# Designing an antibody Fv against a rust fungus protein

The starting design is an antibody Fv that sits on an acidic surface of a retropepsins domain-containing protein from Austropuccinia psidii MF-1. Its third heavy-chain loop reaches several carboxylates, while the light chain lies along a neighbouring, partly nonpolar loop. All structures and binding outcomes here are computational predictions, made in silico rather than measured.

Target sequence: MKTKPNRGKGYIAVNSCITEVVIDNKPTKLLLDPGASCPCVGNSFLKTCEPNFEDQLLPIDGIKFNSAINPMKALGIFETTVIFPHINGNLKITVEFVVMENCSSTHFILGNEYLIMYGIDLHNNKNRYFTIGDNKCQKFAFLPFKRQITVSKVAPVNLELERFKSEQLNEA

Starting design: VH: QVQLVQSGAEVKKPGSSVKVSCKASGGIFGTYLISWVRQAPGQGLEWMGGIIAISDKTNYAQKFQGRVTITADESTSTAYMELSSLRSEDTAVYYCARGPSPRSDRFAIWGQGTMVTVSS VL: DIQMTQSPSTLSASVGDRVTITCRASRDIYNFLAWYQQKPGKAPKLLIYLADRLQSGVPSRFSGSGSGTEFTLTISSLQPDDFATYYCQQRYGRLPPTFGGGTKVEIK

Backbone model:
């Protein structure tokens, strides 16, 4: 389905750059987020996939925070290996996730520091993908998302598409 | 149930090397920290180093830096500790150990121990 | 390195006694402390982690307490199976884990 350039009064929700990774032999979601200064994860979500995570926390007192993170809500560091699966060979990186209290997200977040360090380029064109490091030919996929089409007072995308389809069938 | 089974006892001459194996069975191997702890006769416990196989990340106690090499083979679920330039003071029981969860350094699971005797 | 000092080094006790072993860290290690039991010719056995949490399968007569630099292991009513040597271990951050010198609990 083509992305329609006509943006009437409706809004199309743009999904985040979420990919599936493997942590501790389990598939999980990772958000690639240039707006996050450091990698992080909510404690409630982490508990669901790592029930013993508290035993593994590294102390927070050796970690410098940028202004984007409230240190009083950080519980510690969960250091783990993140595997990026790919048919042409998996890649793995070690990430120090800041474990946050009172975070409702259901995914891990990889912040801009790691995106820069590992040369992660985000490609948000019609064939959305990302690359890691110098091998720009190895393209990693984001999770597919359902595009939410907002009904508006003008000709919505679906209505225009159905009209074009009807005209093609009559000509044939 | 995870079990750690170590190689048998060894008698070595000073100046030689010893390589002790630690085979894990009954679970996931690569995400777990495998540590090596030794105990000289009548003495306490001494951590030597450890490895996490999936990351190939090794850490060594300063005392053993340069003499110890810890490796792992995921295909056989086996960790190895090699101690070089052996001295009589290296006579000890060498244990491998791991935690109950990935990366944990609290040692819930221990191998049976390997006695290494260094004598002239 | 973080030094761990145990006291006493040896303790004589009778079955049924309340036994307390102390462990002092050379710096603040928060609650990142574990306790082990070791019998002659055997590997150590984990009893307590995070200072006060009981490892699965360990009898409830064992308990741990403390934080910061001072920690205790308590056996509420000593049993014949409890005559052994006990070690504390710090696991603070990325520092090498270090063990205390041990406390031998002997029959009186």
């Amino acid at each position: 389905m083509k992305t329609k350039p006509n943006r009437g009064k409706g809004y199309i929700a743009v999904n985040s750059c979420i990919t599936e990774v493997v942590i501790d032999n389990k598939p999980t979601k990772l958000l690639l987020d240039p707006g996050a200064s450091c990698p992080c994860v909510g404690n409630s979500f982490l508990k669901t996939c790592e029930p013993n995570f508290e035993d593994q926390l590294l102390p927070i007192d050796g970690i410098k925070f940028n202004s984007a993170i409230n240190p009083m809500k950080a519980l510690g560091i969960f250091e783990t290996t993140v595997i990026f699966p790919h048919i042409n060979g998996n890649l793995k990186i070690t990430v120090e996730f800041v474990v946050m209290e009172n975070c409702s997200s259901t995914h891990f977040i990889l912040g801009n520091e790691y995106l820069i360090m590992y040369g992660i380029d985000l490609h948000n064109n019609k064939n959305r993908y990302f690359t890691i490091g110098d091998n720009k030919c190895q393209k990693f996929a984001f999770l597919p998302f359902k595009r939410q089409i907002t009904v508006s007072k003008v000709a919505p995308v679906n209505l225009e598409l159905e009209r074009f389809k009807s005209e093609q069938l009559n000509e044939a | 149930q995870v079990q750690l089974v170590q190689s048998g006892a060894e008698v070595k001459k000073p100046g030689s090397s010893v390589k002790v194996s630690c085979k894990a069975s009954g679970g996931i191997f690569g995400t777990y920290l495998i540590s090596w702890v030794r105990q000289a006769p009548g003495q306490g416990l001494e951590w030597m180093g450890g490895i996490i196989a999936i990351s190939d990340k090794t850490n060594y106690a300063q005392k053993f830096q340069g003499r110890v090499t810890i490796t792992a083979d995921e295909s056989t679920s086996t960790a190895y500790m090699e101690l070089s330039s052996l001295r009589s003071e290296d006579t000890a029981v060498y244990y491998c150990a791991r935690g109950p969860s990935p990366r944990s350094d609290r040692f819930a699971i221990w191998g049976q121990g390997t006695m290494v005797t260094v004598s002239s | 390195d973080i030094q761990m000092t145990q006291s006493p080094s040896t303790l004589s006790a009778s079955v049924g006694d309340r036994v307390t072993i102390t462990c002092r860290a050379s710096r603040d290690i928060y609650n990142f402390l574990a306790w082990y039991q070791q019998k002659p010719g055997k590997a150590p056995k984990l009893l307590i982690y995070l200072a006060d949490r009981l490892q699965s399968g360990v009898p409830s007569r064992f308990s741990g307490s403390g934080s910061g630099t001072e920690f205790t292991l308590t056996i509420s009513s000593l049993q014949p199976d409890d005559f052994a040597t006990y070690y504390c271990q710090q696991r603070y951050g990325r520092l090498p884990p270090t063990f205390g010198g041990g406390t031998k609990v002997e029959i009186k």

Binder residues are marked VH or VL and numbered sequentially along each chain; residues without a chain label belong to the target. Each candidate is compared with the parent, the best design so far.

## VH S101T, VL F32Y and VL R94Y

VH S101 packs against N52, VL F32 grazes L57, and VL R94 touches L58 and forms salt bridges with E79 and E96. What do a threonine and two tyrosines do here?

The candidate ranks worse. VH T101 hydrogen-bonds to D55, VL Y32 meets P59, and VL Y94 packs on L58, P59, G62 and I63. The VL R94 salt bridges disappear, as does the hydrogen bond between VH P102 and Q56, but no single cause stands out.

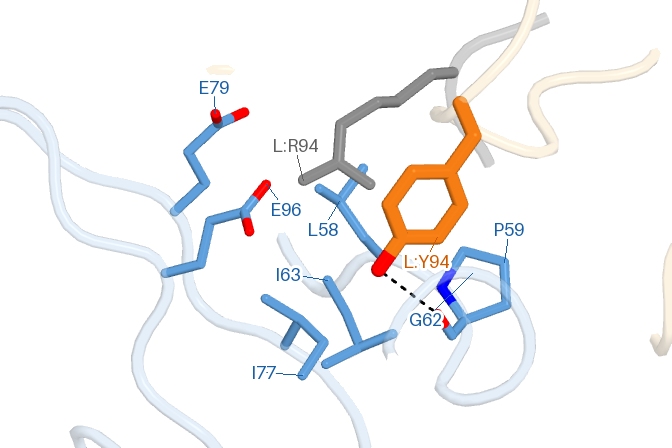
VL R94Y near L58, P59, E79 and E96, with the old side chain gray, the new one orange and target residues blue. These views use one predicted model apiece and draw its polar contacts as dashes; the description keeps to bonds found in a majority of the models.

## VH K57A, VH P102Q and VL Y30G

VH K57 pairs with E79, VH P102 touches D24 and Q56, and VL Y30 brushes D61. How does replacing them play out?

By the model, binding becomes far less likely, and no reliable pose emerges. Losing a positive charge, proline's rigidity or an aromatic ring could each contribute.

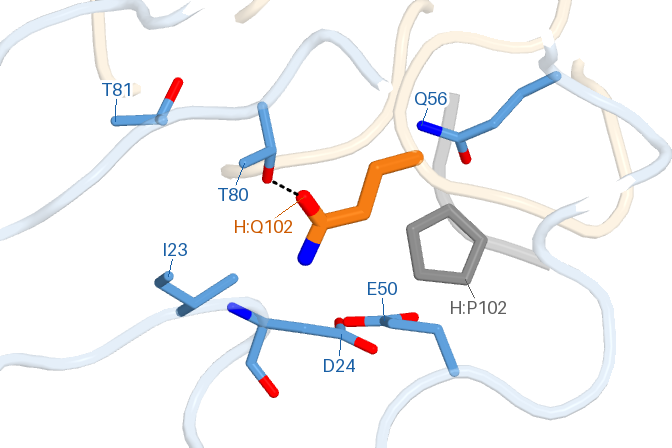
VH P102Q near D24, E50 and Q56.

## VH S101T and VL Y92W

VH S101 contacts N52, while VL Y92 rests on P59 and hydrogen-bonds to D61. What happens when both grow?

These substitutions are expected to hurt. VH T101 adds packing on Q56, but VH P102 loses its hydrogen bond there. VL W92 keeps P59 without bonding to D61, and its larger ring may fit less well.

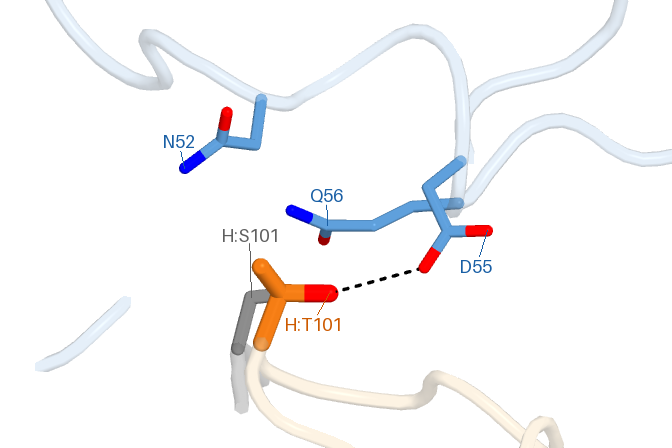
VH S101T near N52, D55 and Q56.

## VH T31L, VH I54E and VH S55H

VH T31 touches D24, VH I54 packs on I83 and makes a backbone hydrogen bond to K92, and VH S55 skims T81, K92 and T94. How do leucine, glutamate and histidine fare?

They rank far worse, with no dependable pose. Plausibly, glutamate suits a nonpolar contact poorly, and leucine offers the carboxylate of D24 no partner.

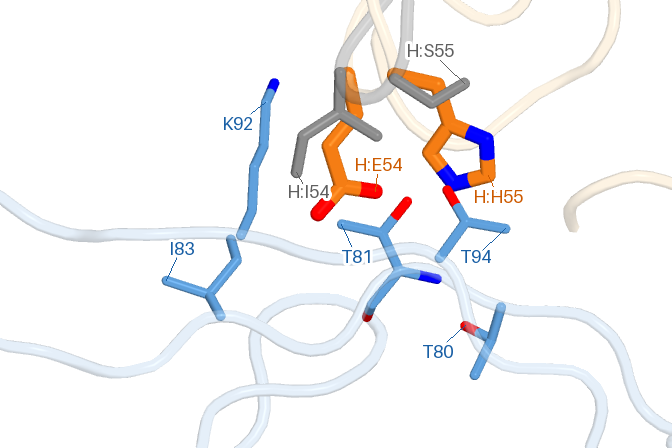
VH I54E and VH S55H near T81, I83 and K92.

## VH S101T and VL F32Y

VH S101 lies against N52 and VL F32 just reaches L57. What does this pair of small additions do?

Predicted binding falls sharply, and the model cannot place the Fv confidently. The first candidate differs only by also having VL R94Y and fares less badly, so that tyrosine appears helpful in this background.

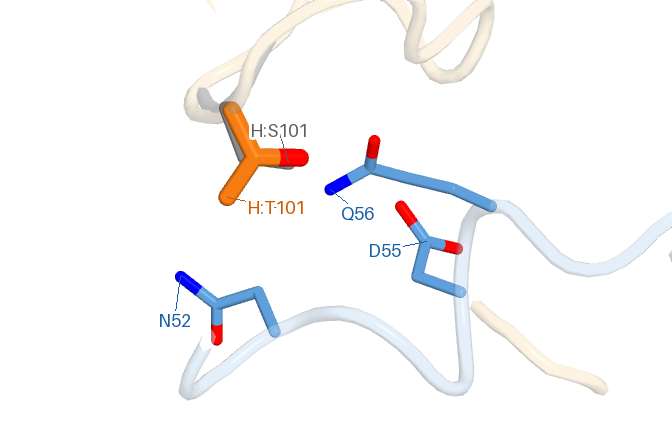
VH S101T near N52, D55 and Q56, overlaid on the parent's pose.

## VH T31N, VH R106S and VL R94Y

VH T31 packs on D24, VH R106 forms a salt bridge with D55, and VL R94 pairs with E79 and E96. What follows from trading both arginines and adding an amide?

The candidate ranks better and becomes the parent, carrying all three substitutions forward. VH N31 hydrogen-bonds to D24, and VH S106 to D55. VL Y94 spreads over L58, P59, G62 and I63 and bonds to the P59 backbone. Aromatic packing and short polar contacts seem to outweigh the lost salt bridges.

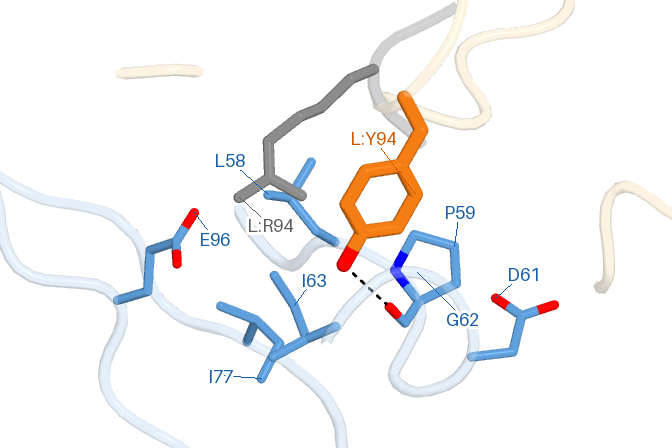
VL R94Y near L58, P59, G62 and I63.

## VH N31D, VH P100L and VL G93T

VH N31 hydrogen-bonds to D24, while VH P100 and VL G93 only graze D55 and L58, respectively. What is the effect of an acid and two bulkier residues?

The ranking drops steeply. VH D31 bonds to N25 but puts its negative charge beside D24, probably causing repulsion. Neither VH L100 nor VL T93 finds a lasting contact, and VL Y94 loses its bond to the P59 backbone.

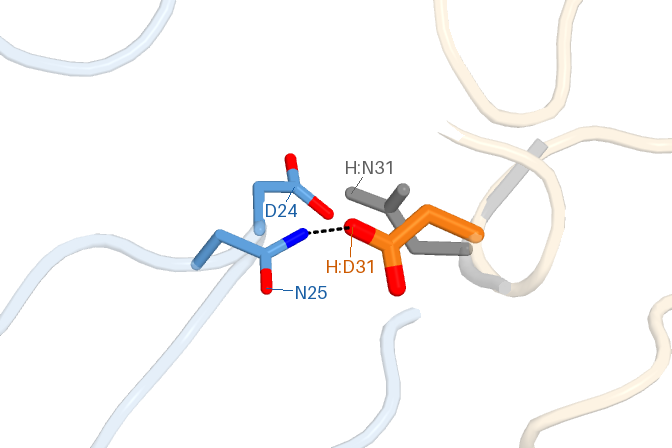
VH N31D near D24 and N25.

## VH P102I, VL R91Y and VL Y92F

VH P102 packs on D24, VL R91 holds D55 by its side chain and backbone, and VL Y92 contacts P59 and D61. How does a less polar set compare?

It is far less likely to bind, by the model, and its placement is uncertain. Removing the charge facing D55 or the proline shaping the heavy-chain loop may be responsible.

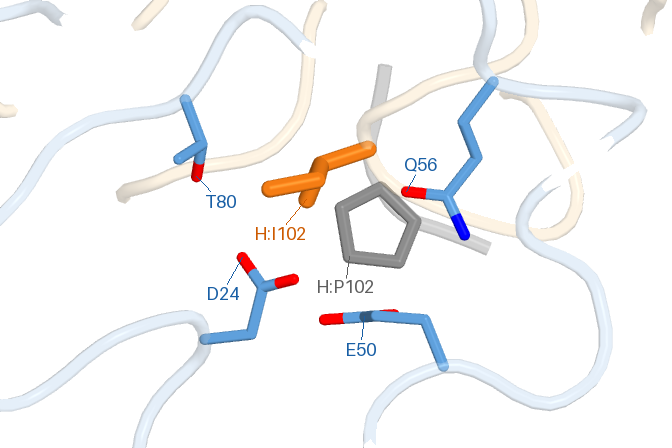
VH P102I near D24, E50 and Q56, overlaid on the parent's pose.

## VH T58I, VH S101A and VH D105G

VH S101 packs on Q56, whereas VH T58 and VH D105 have no persistent target contact. What changes with isoleucine, alanine and glycine?

The ranking is about the same, so the parent stays. VH A101 still touches Q56, VH I58 remains uninvolved, and VH G105 makes a backbone-to-backbone hydrogen bond with D55. VH R103 also gains contact with Q56, yet these additions bring no clear predicted benefit.

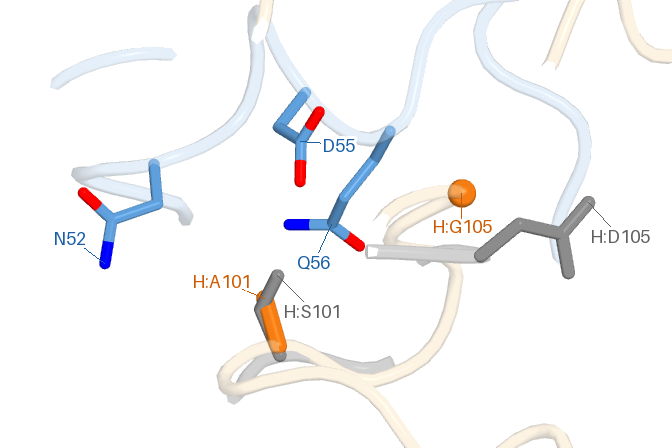
VH S101A and VH D105G near N52, D55 and Q56.

## VH P100K and VH R103Q

VH P100 brushes D55. VH R103 forms salt bridges with D24 and E50, hydrogen-bonds to Q56, T80 and the E79 backbone, and packs on F78 and T80. What if the positive charge moves along the loop?

The move is expected to hurt badly, and no trustworthy pose results. Glutamine, shorter and neutral, probably cannot sustain arginine's network, though the lost proline may matter too.

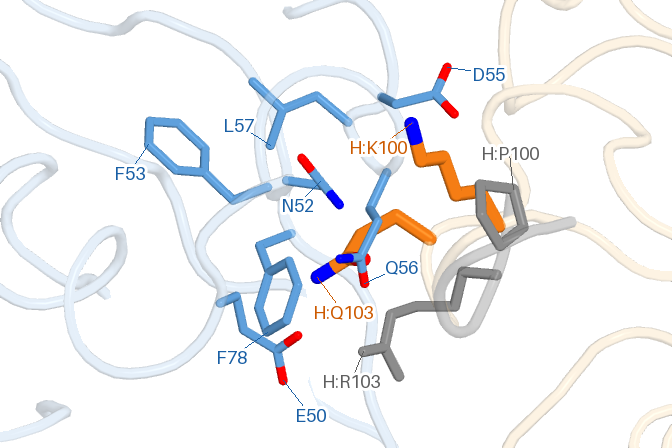
VH R103Q and VH P100K near E50, D55, Q56 and F78, overlaid on the parent's pose.

## VH S55E, VL L50P and VL Y94F

VH S55 lightly touches T81, K92 and T94, VL L50 packs on E54 and D55, and VL Y94 covers the loop around P59. How do glutamate, proline and phenylalanine compare?

This candidate ranks far worse and lacks a convincing pose. Phenylalanine has no hydroxyl for the P59 backbone, glutamate adds acid near an acidic surface, and proline may distort its loop. Their effects cannot be separated.

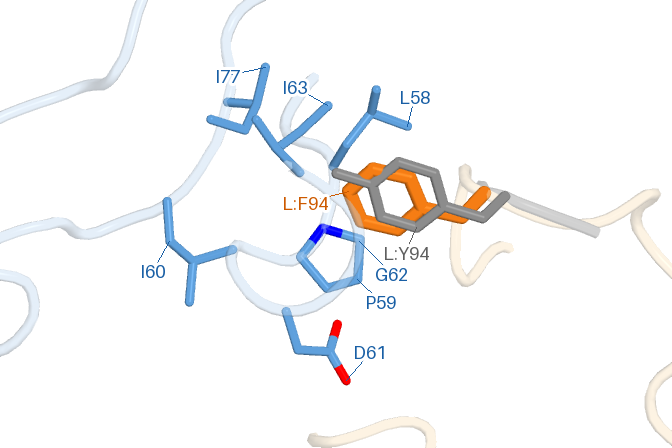
VL Y94F near L58, P59 and I63, overlaid on the parent's pose.

## VH P102R and VL G93S

VH P102 sits against D24, and VL G93 skims L58. What do arginine and serine bring?

Binding is far less likely, by the model, which settles on no clear pose. Although arginine could complement D24, the loops may depend on the backbone shapes that proline and glycine allow.

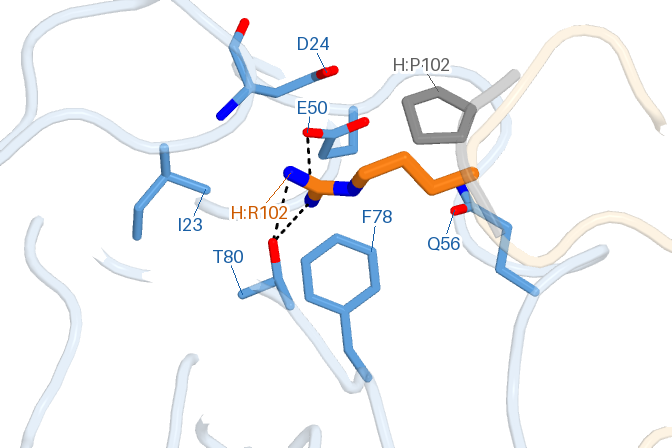
VH P102R near D24, E50 and Q56.

## VL L50F and VL Y92W

VL L50 lies on E54 and D55, and VL Y92 packs on P59 and bonds to D61. What comes of larger aromatic side chains?

The result ranks far below the parent. VL F50 keeps leucine's contacts, while VL W92 reaches G62 but gives up the D61 bond. VH S101 gains a bond to D55 as VH S106 loses one. VL Y30 and VL F32 lose packing on P59 and L57, suggesting that bulk unsettles neighbouring residues.

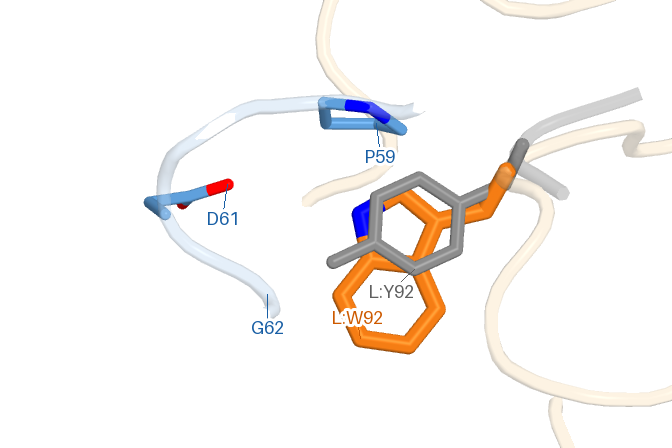
VL Y92W near P59, D61 and G62.

## VH S101T and VL Y49N

VH S101 packs on Q56, and the framework residue VL Y49 packs on D55. How do threonine and asparagine do here?

The pair is expected to help, and both enter the new parent. VH T101 and VL N49 each hydrogen-bond to D55, which likely suits a carboxylate better than ring packing does. Since VH S101T also appears in candidates that rank worse, its value may depend on its surroundings.

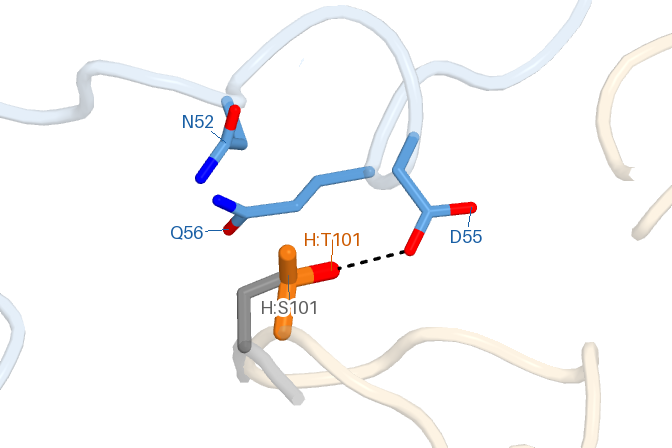
VH S101T near N52, D55 and Q56.

## VH S55R, VL F32Y and VL Y92F

VH S55 grazes T81 and K92, VL F32 packs on L57, L58 and P59, and VL Y92 contacts P59 and bonds to D61. What happens on adding an arginine and exchanging the aromatics?

The candidate ranks better, and all three substitutions are kept. VH R55 forms a salt bridge with E79 and bonds to its backbone. VL Y32 bonds to the L57 backbone, while VL F92 packs on P59, D61 and I63. The new charge pair is a plausible contributor, but it is not tested alone, and both aromatic substitutions also occur in poorer candidates.

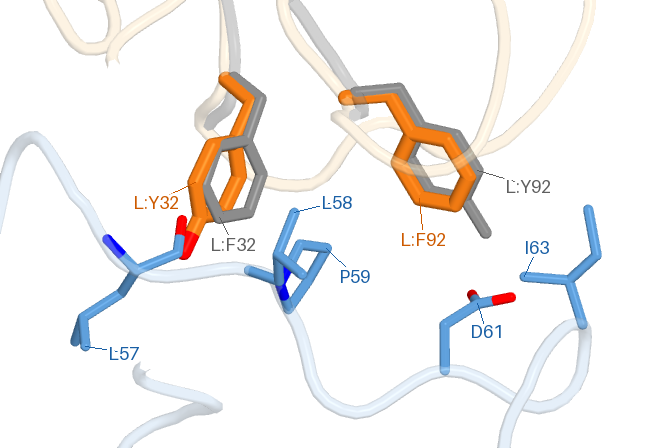
VL Y92F and VL F32Y near L57, P59, D61 and I63, with the old binder laid onto the new pose.

## VH I28T, VH P102K and VL R91Y

VH I28 packs on N25, VH P102 touches D24 and Q56, and VL R91 forms a salt bridge with D55. Where do threonine, lysine and tyrosine leave the design?

It ranks far worse, without a credible pose. Every candidate replacing VH P102 shares this fate, suggesting that the proline shapes its loop, although other substitutions always accompany the change.

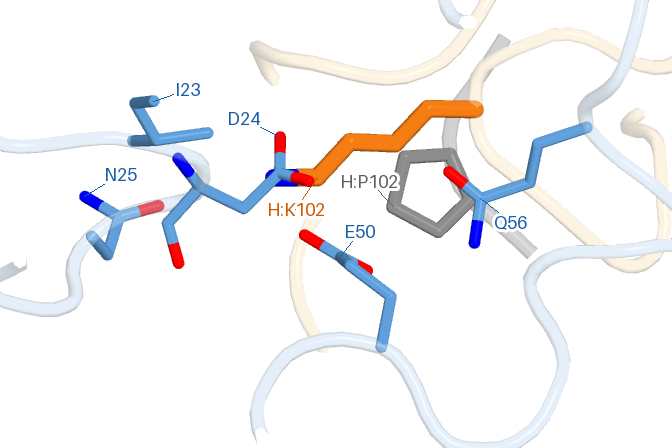
VH P102K near D24, N25 and Q56, overlaid on the parent's pose.

## What this target wants

The best design combines VH T31N, S55R, S101T and R106S with VL F32Y, Y49N, Y92F and R94Y. It ranks far better than the start, and its predicted interface is confident.

Final design: VH: QVQLVQSGAEVKKPGSSVKVSCKASGGIFGNYLISWVRQAPGQGLEWMGGIIAIRDKTNYAQKFQGRVTITADESTSTAYMELSSLRSEDTAVYYCARGPTPRSDSFAIWGQGTMVTVSS VL: DIQMTQSPSTLSASVGDRVTITCRASRDIYNYLAWYQQKPGKAPKLLINLADRLQSGVPSRFSGSGSGTEFTLTISSLQPDDFATYYCQQRFGYLPPTFGGGTKVEIK

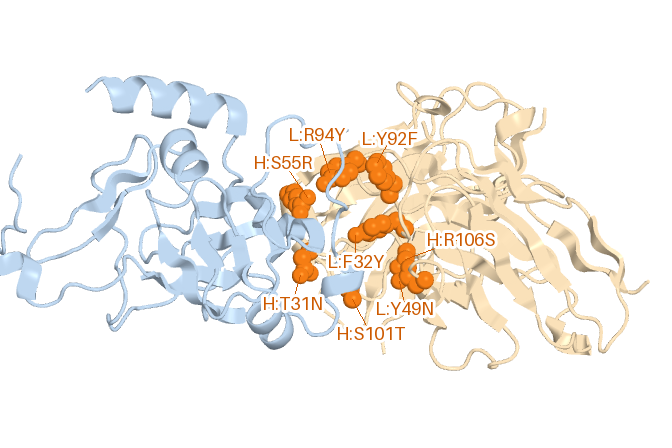
The final complex, with the target pale blue, the binder pale orange and side chains that differ from the start as orange spheres.

The predictions favor well-placed arginines: VH R103 between D24 and F78, VH R55 at E79, and VL R91 at D55. They also favor small, neutral hydrogen-bond donors, with VH N31 facing D24 and VH T101, VH S104, VH S106 and VL N49 surrounding D55.

The loop from L57 to I63 appears to suit aromatics at VL Y30, VL Y32, VL F92 and VL Y94, with the tyrosines adding hydrogen bonds. VH I28 and VH I54 supply packing at N25 and T81.

Judging from substitutions made in combination, the predictions argue against acids at VH 31, 54 or 55, tryptophan at VL 92, and replacing VH P100, VH P102, VH R103, VL R91 or VL G93.